The surface this nanobody covers is a helical stretch of its target, where acidic and polar side chains lie among hydrophobic ones, together with parts of the neighboring strands and loops. The target is a VRR-NUC domain-containing protein from Actinomycetes.

Target sequence: MSAWVRRNTAVESDVEKHLLAACRQAGFLCLKFTSPARSGVPDRALITKAATVFVELKRPGQTPRRQQEEMQKKMRRAGAVVANASTVAEVEALVDELVSFNENCPTLHETGLGS

Starting nanobody sequence: QVKLQESGGGLVQPGESLTLSCAVSVRISSLTYAGWYRQAPGKQREMVASILLAGVPIYLDSVKGRFTVSRDNTKNTVKLQMNSLKPEDTAIYYCNANRRIRGKNYNYWGQGTQVTVSS

Here is the predicted structure of the unmutated complex.
């Protein structure tokens, strides 16, 4: 009987819940990322002023599967920024680093027309 | 206090490559991010490439696919591989690093190294 260990599709992982909370506190959008025609895409898109970062979330101790690795390579070749994270500490550090980068990078999104 | 020392600049022809290196006086793992800015005469300093402690590289759009930022924890350096150089890449290139201590950001800059791509 697996009732107490069974997970349903609506339950978020502890790592994902912490990512969402950190992004909310930082004022970043953390959107679910899906591709109907392609598999292996990263789980989340983090949208910040300085960068959009796609994040693949893994269980602790797991590496990306081959299909995910190939998709990340294609995305990076197309110019996307892709990160992997598997622990609460890693997602909190990533968000904190992006906060620092957004606070201190003077020119990336500063030049908006009619800003 | 963090000291940054650039090397690898020079004069090259269009299409050639250069590797810039930045020696860091502290462990790279103590930096929130490090990277490269550039400034051409009469223009504002602009971010070219940065690498977060998490290993995530971020690039200026005009250099994507041509430049690669990386770090070497063994040599305690941050590098910029610049391929397919164009005259528009001519600038002084500055190493930059950030250190976040108790919620405050401290930014450090190198002295700069000249990169000149002949037209």
């Amino acid at each position: 009987m697996s009732a107490w260990v069974r997970r349903n599709t609506a339950v978020e992982s502890d790592v994902e819940k912490h990512l969402l909370a950190a992004c909310r506190q930082a004022g970043f959008l953390c959107l679910k990322f899906t591709s109907p025609a392609r598999s292996g895409v990263p789980d989340r898109a983090l949208i910040t002023k300085a960068a959009t970062v796609f994040v693949e979330l893994k269980r602790p101790g797991q590496t990306p599967r081959r299909q995910q690795e190939e998709m990340q390579k294609k995305m990076r070749r197309a110019g996307a920024v892709v990160a992997n994270a598997s622990t609460v500490a890693e997602v909190e550090a990533l968000v904190d680093e992006l906060v620092s980068f957004n606070e201190n990078c003077p020119t990336l999104h500063e030049t908006g027309l009619g800003s | 206090q963090v000291k940054l020392q650039e090397s690898g600049g020079g004069l090259v022809q269009p299409g050639e490559s250069l590797t810039l290196s930045c020696a860091v006086s502290v462990r790279i793992s103590s930096l929130t991010y490090a990277g490269w800015y550039r400034q051409a005469p009469g223009k504002q300093r602009e971010m070219v490439a940065s690498i977060l402690l998490a290993g995530v590289p971020i690039y200026l759009d005009s250099v994507k696919g041509r430049f690669t930022v990386s770090r070497d924890n063994t040599k305690n350096t941050v590098k910029l591989q610049m391929n397919s150089l164009k005259p528009e890449d001519t600038a002084i290139y500055y190493c930059n690093a950030n250190r976040r201590i108790r919620g405050k950001n401290y930014n450090y800059w190198g002295q700069g190294t000249q990169v000149t791509v002949s037209s």

Every structure here, and every gain or loss in binding, is a computational prediction that no measurement has checked. Numbering runs sequentially along each chain and follows no antibody scheme. Each variant is made from and compared with the working design, the best so far, which at first is the starting nanobody.

What happens when Y33->N puts a small amide in CDR1? The variant ranks far worse. The binder's Y33 rests against target S100 and F101, whereas with asparagine the nanobody cannot be placed reliably. The short, polar side chain probably cannot cover the surface that the ring does.

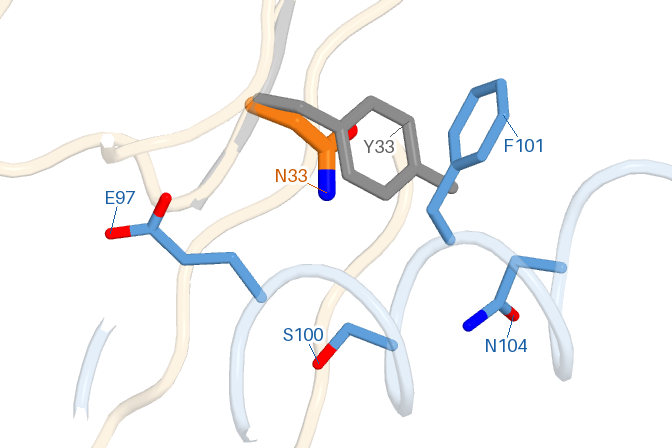
Y33->N is laid onto the earlier pose, with the old side chain gray, the new one orange, and target E97, S100, F101 and N104 blue. Throughout, dashed lines are the polar contacts of just the one model drawn; the text follows the consensus of the predictions, so the two can differ.

How does N107->L, an exchange of amide for hydrocarbon in CDR3, fare? It scores about level with the working design and is not kept. Leucine still touches target N104 but cannot hydrogen-bond to it as asparagine does. The binder's N98 gains a hydrogen bond to that residue, which may offset the loss.

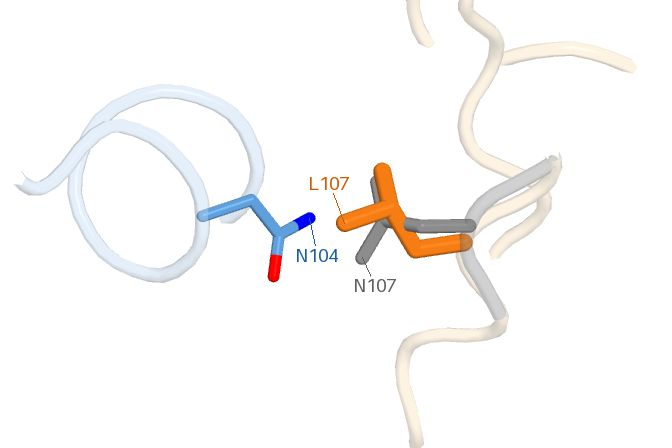
N107->L is shown beside target N104.

What does the calculation make of T32->R in CDR1? It strongly disfavors the edit. The binder's T32 sits against target E97, so arginine might seem a natural salt-bridge partner, yet no dependable pose emerges. The site may lack room for so long a side chain.

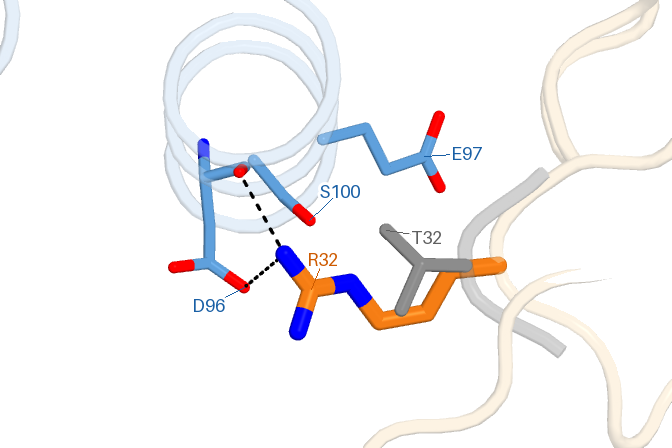
T32->R appears with target D96, E97 and S100.

Where does a variant combining T32->H in CDR1 with L52->W in CDR2 rank? It falls far below the working design. Originally the threonine meets target E97 and the leucine lies against target E97, L98 and F101; the variant's placement is uncertain. Both edits add bulk, which suggests crowding, but neither can be blamed alone.

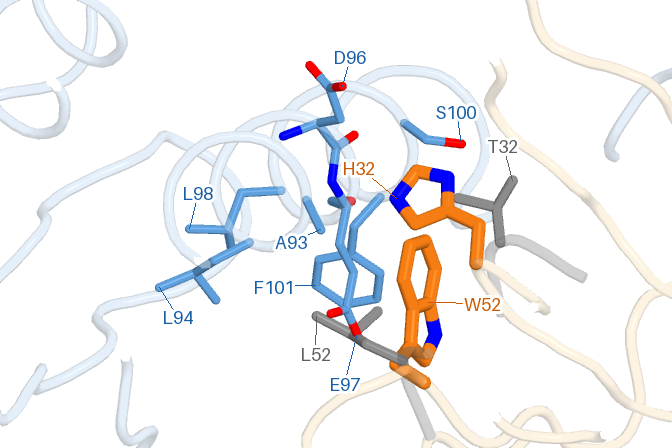
T32->H and L52->W are drawn with target residues including E97, L98 and F101.

What follows from N98->D, which adds a negative charge to CDR3? The variant scores far lower. The asparagine only grazes target S100 and N104. Aspartate gains a hydrogen bond to N104, but the binder's R100 loses its salt bridge to target D96 and its hydrogen bond to S100. The new charge may distract the arginine or sit poorly near this acidic helix.

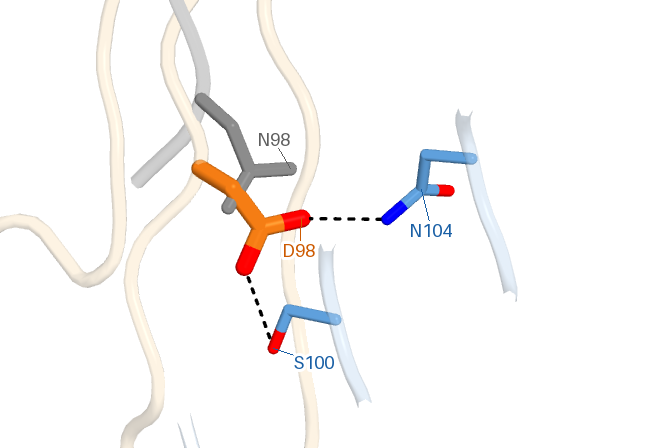
N98->D is shown with target S100 and N104.

How does a different ring in CDR1, Y33->H, compare? It ranks far worse. Histidine still contacts target S100 and F101, but the nanobody shifts. Binder I58 reaches target V81, and binder N96 and N98 form hydrogen bonds to target N104 and S100, respectively. Meanwhile binder L52 leaves target L98, L53 no longer lies against target E97, and R100 loses its hydrogen bond to target S100. The smaller, more polar ring seems unable to hold the original arrangement.

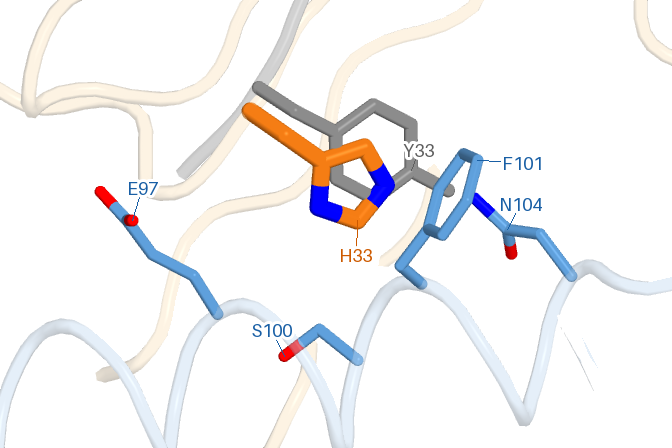
Y33->H appears beside target E97, S100, F101 and N104.

What comes of pairing N98->H with N105->T in CDR3? The pair is heavily disfavored, and no reliable pose is found. While binder N98 is at the fringe of the interface, N105 hydrogen-bonds to target S100, E103 and N104. The shorter threonine may fail to span that network, though histidine could also be responsible.

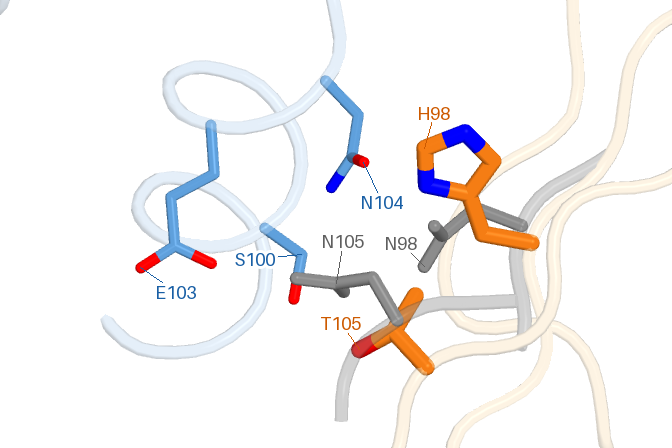
N98->H and N105->T are laid onto the earlier pose near target S100, E103 and N104.

How do A54->L and I58->V, both in CDR2, score together? They score far below the working design. Binder A54 hydrogen-bonds through its backbone to target E97, and I58 rests on target A51 and F101. Valine may leave a gap or leucine may fit awkwardly, but the variant has no trustworthy pose and the effects cannot be separated.

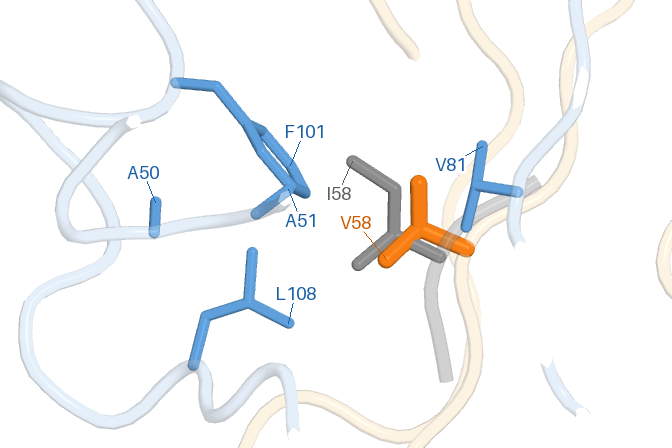
I58->V is shown with target A50, A51, V81, F101 and L108.

What about an aliphatic side chain in CDR1, through Y33->L? This variant ranks worse. Leucine contacts target E97 in place of S100 and F101, and the nanobody moves. Binder I58 gains target V81, but L52 loses target L98, while L53's packing and A54's backbone hydrogen bond with target E97 both disappear. The penalty is milder than with asparagine or histidine, suggesting that nonpolar bulk supplies part of what tyrosine offers.

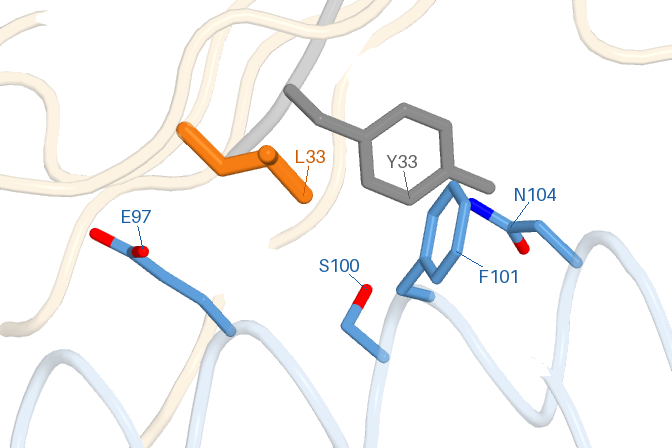
Y33->L is drawn with target E97, S100, F101 and N104.

What is the effect of A54->M in CDR2? The variant scores above the working design and takes its place. Methionine keeps alanine's backbone hydrogen bond to target E97 and adds packing against target E90, A93, L94 and E97. Its flexible, unbranched chain probably suits the helix surface, covering nonpolar side chains and the carbon stems of the glutamates.

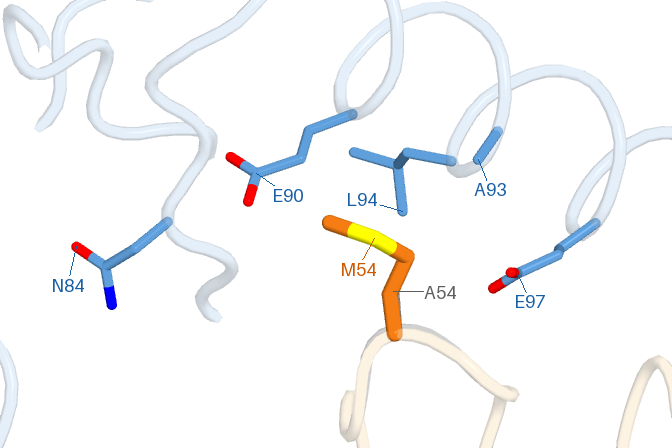
A54->M appears with target N84, E90, A93, L94 and E97.

With M54 carried forward, how does L52->Y in CDR2 fare? It ranks far worse. In the working design the leucine touches target E97 and L98, while the tyrosine variant cannot be positioned with confidence. A rigid ring tipped with a hydroxyl is plausibly too large for this space.

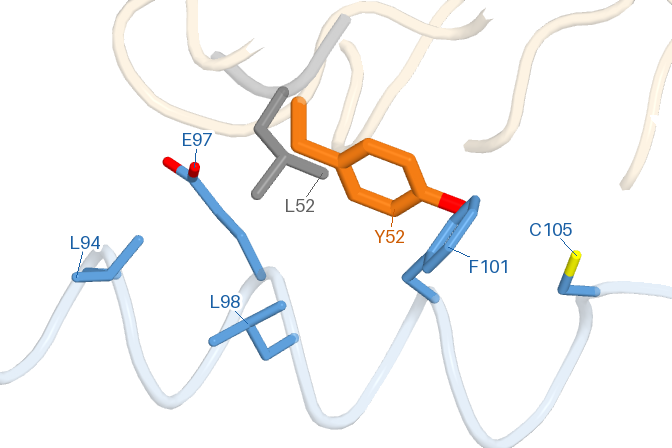
L52->Y is laid onto the earlier pose beside target L94, E97, L98, F101 and C105.

How does the CDR2 pair L52->N and I58->M compare? The calculation disfavors it. Asparagine gains a hydrogen bond to target E97 but gives up target L98, and methionine trades target A51 and F101 for V81, E97 and L98. As the nanobody shifts, its T32 moves from target E97 to A93, and its Y33 and S50 both leave target F101. Uncovering that phenylalanine may outweigh the new contacts, although either edit could be the cause.

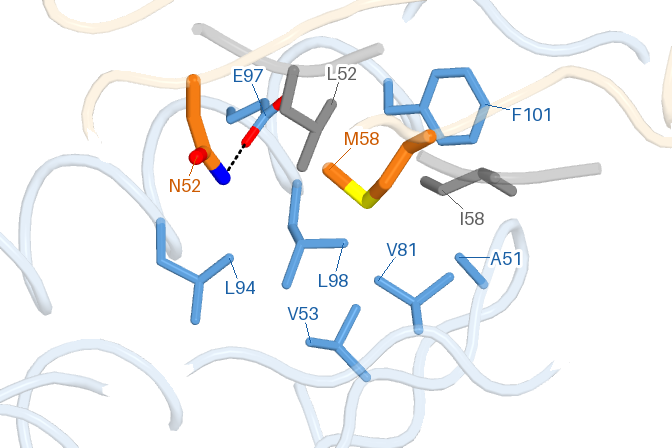
L52->N and I58->M are shown with target residues including A51, V81, E97, L98 and F101.

What results from P57->E in CDR2 together with N98->V in CDR3? The variant ranks better, and both edits join the working design. Before and after, binder position 57 only brushes target V81, and position 98 scarcely meets target S100 and N104. Elsewhere, binder Y33 gains a hydrogen bond to target N104, and R100 settles against target S100. The benefit may therefore be indirect, and it cannot be assigned to either edit alone.

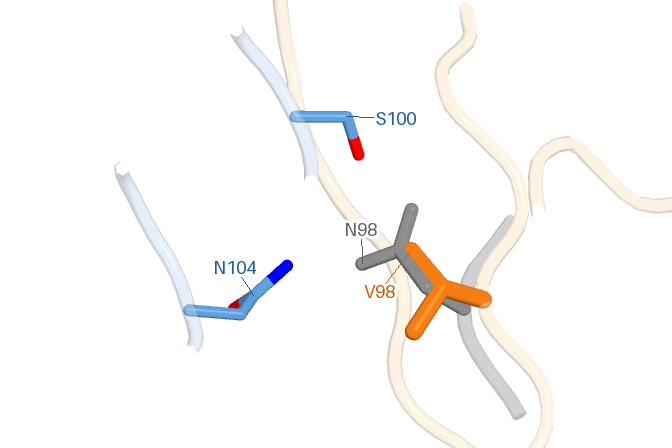
N98->V is drawn beside target S100 and N104.

Where does I58->P in CDR2 score? It lands far below the working design. Proline retains isoleucine's contact with target F101 but loses A51. Nearby, binder L52 trades target L98 for F101, and V56 trades target A83 for V53 and V81. Proline's short reach and constrained backbone probably disturb the fit of this hydrophobic stretch.

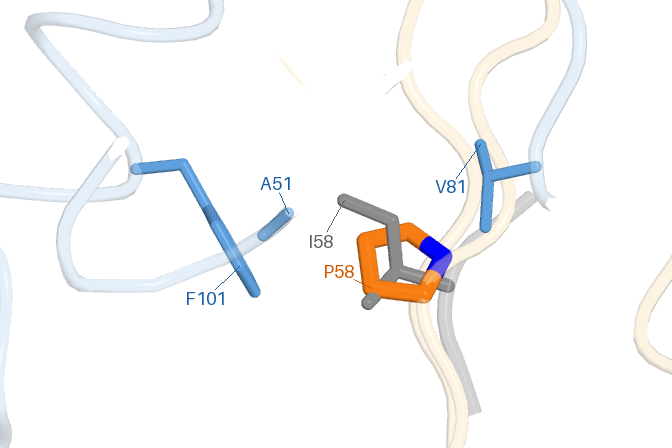
I58->P appears with target A51, V81 and F101.

What happens when CDR2 takes both L52->R and V56->F? The variant is strongly disfavored and yields no credible pose. In the working design the leucine contacts target E97 and L98, and the valine contacts target A83. Burying a charge, adding a large ring, or both may disrupt that packing.

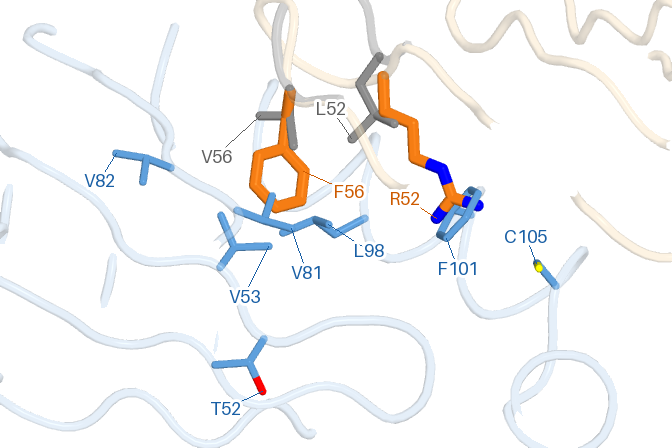
L52->R and V56->F are laid onto the earlier pose near target residues including V53, V81, L98 and F101.

How do L52->I and L53->R, neighbors in CDR2, rank? They rank about the same as the working design and are not carried forward. Isoleucine preserves leucine's contacts with target E97 and L98. Arginine forms a salt bridge to E97 in place of a backbone hydrogen bond, while binder Y33 loses its hydrogen bond to target N104. The gains and losses may roughly cancel.

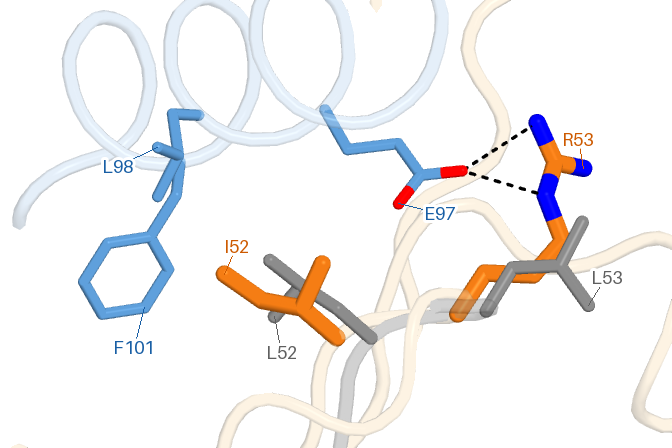
L52->I and L53->R are shown with target E97, L98 and F101.

The best design overall carries A54->M, P57->E and N98->V, and in the calculation it ranks far better than the starting nanobody.

Final sequence: QVKLQESGGGLVQPGESLTLSCAVSVRISSLTYAGWYRQAPGKQREMVASILLMGVEIYLDSVKGRFTVSRDNTKNTVKLQMNSLKPEDTAIYYCNAVRRIRGKNYNYWGQGTQVTVSS

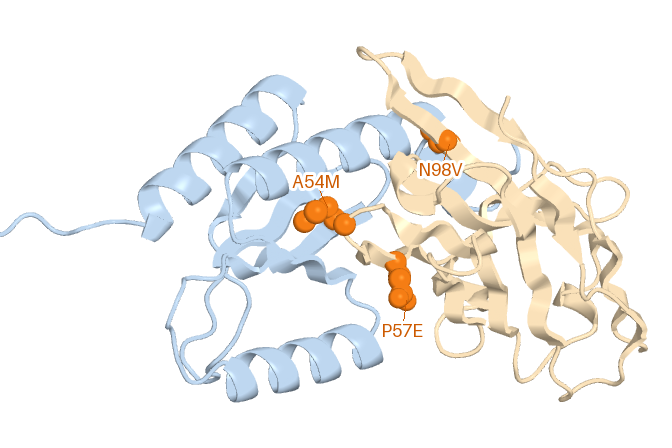
The whole final complex shows the target in pale blue and the binder in pale orange, with side chains that differ from the start as orange spheres.

Against this target, the predictions favor a binder with closely fitted hydrophobic packing bordered by polar contacts. In CDR1 they prefer a compact T32 against target E97, and Y33 to cover target S100 and F101 while hydrogen-bonding to N104. In CDR2 they favor leucine, or perhaps isoleucine, at 52 against target L98, a flexible M54 along the helix, and I58 across target A51 and F101. Binder S50 and V56 extend this packing, and the backbone at 53 and 54 hydrogen-bonds to target E97.

In CDR3, the favored design pairs R100 with target D96 and E103 and keeps the amide of N105 bonded to target S100 and E103, while position 107 tolerates leucine. Binder E57 and V98 are supported only as a pair. The predictions argue against smaller replacements for Y33, arginine at 32, large side chains at 52, proline at 58 and aspartate at 98. They tend to reward added contact that leaves the existing interface in place.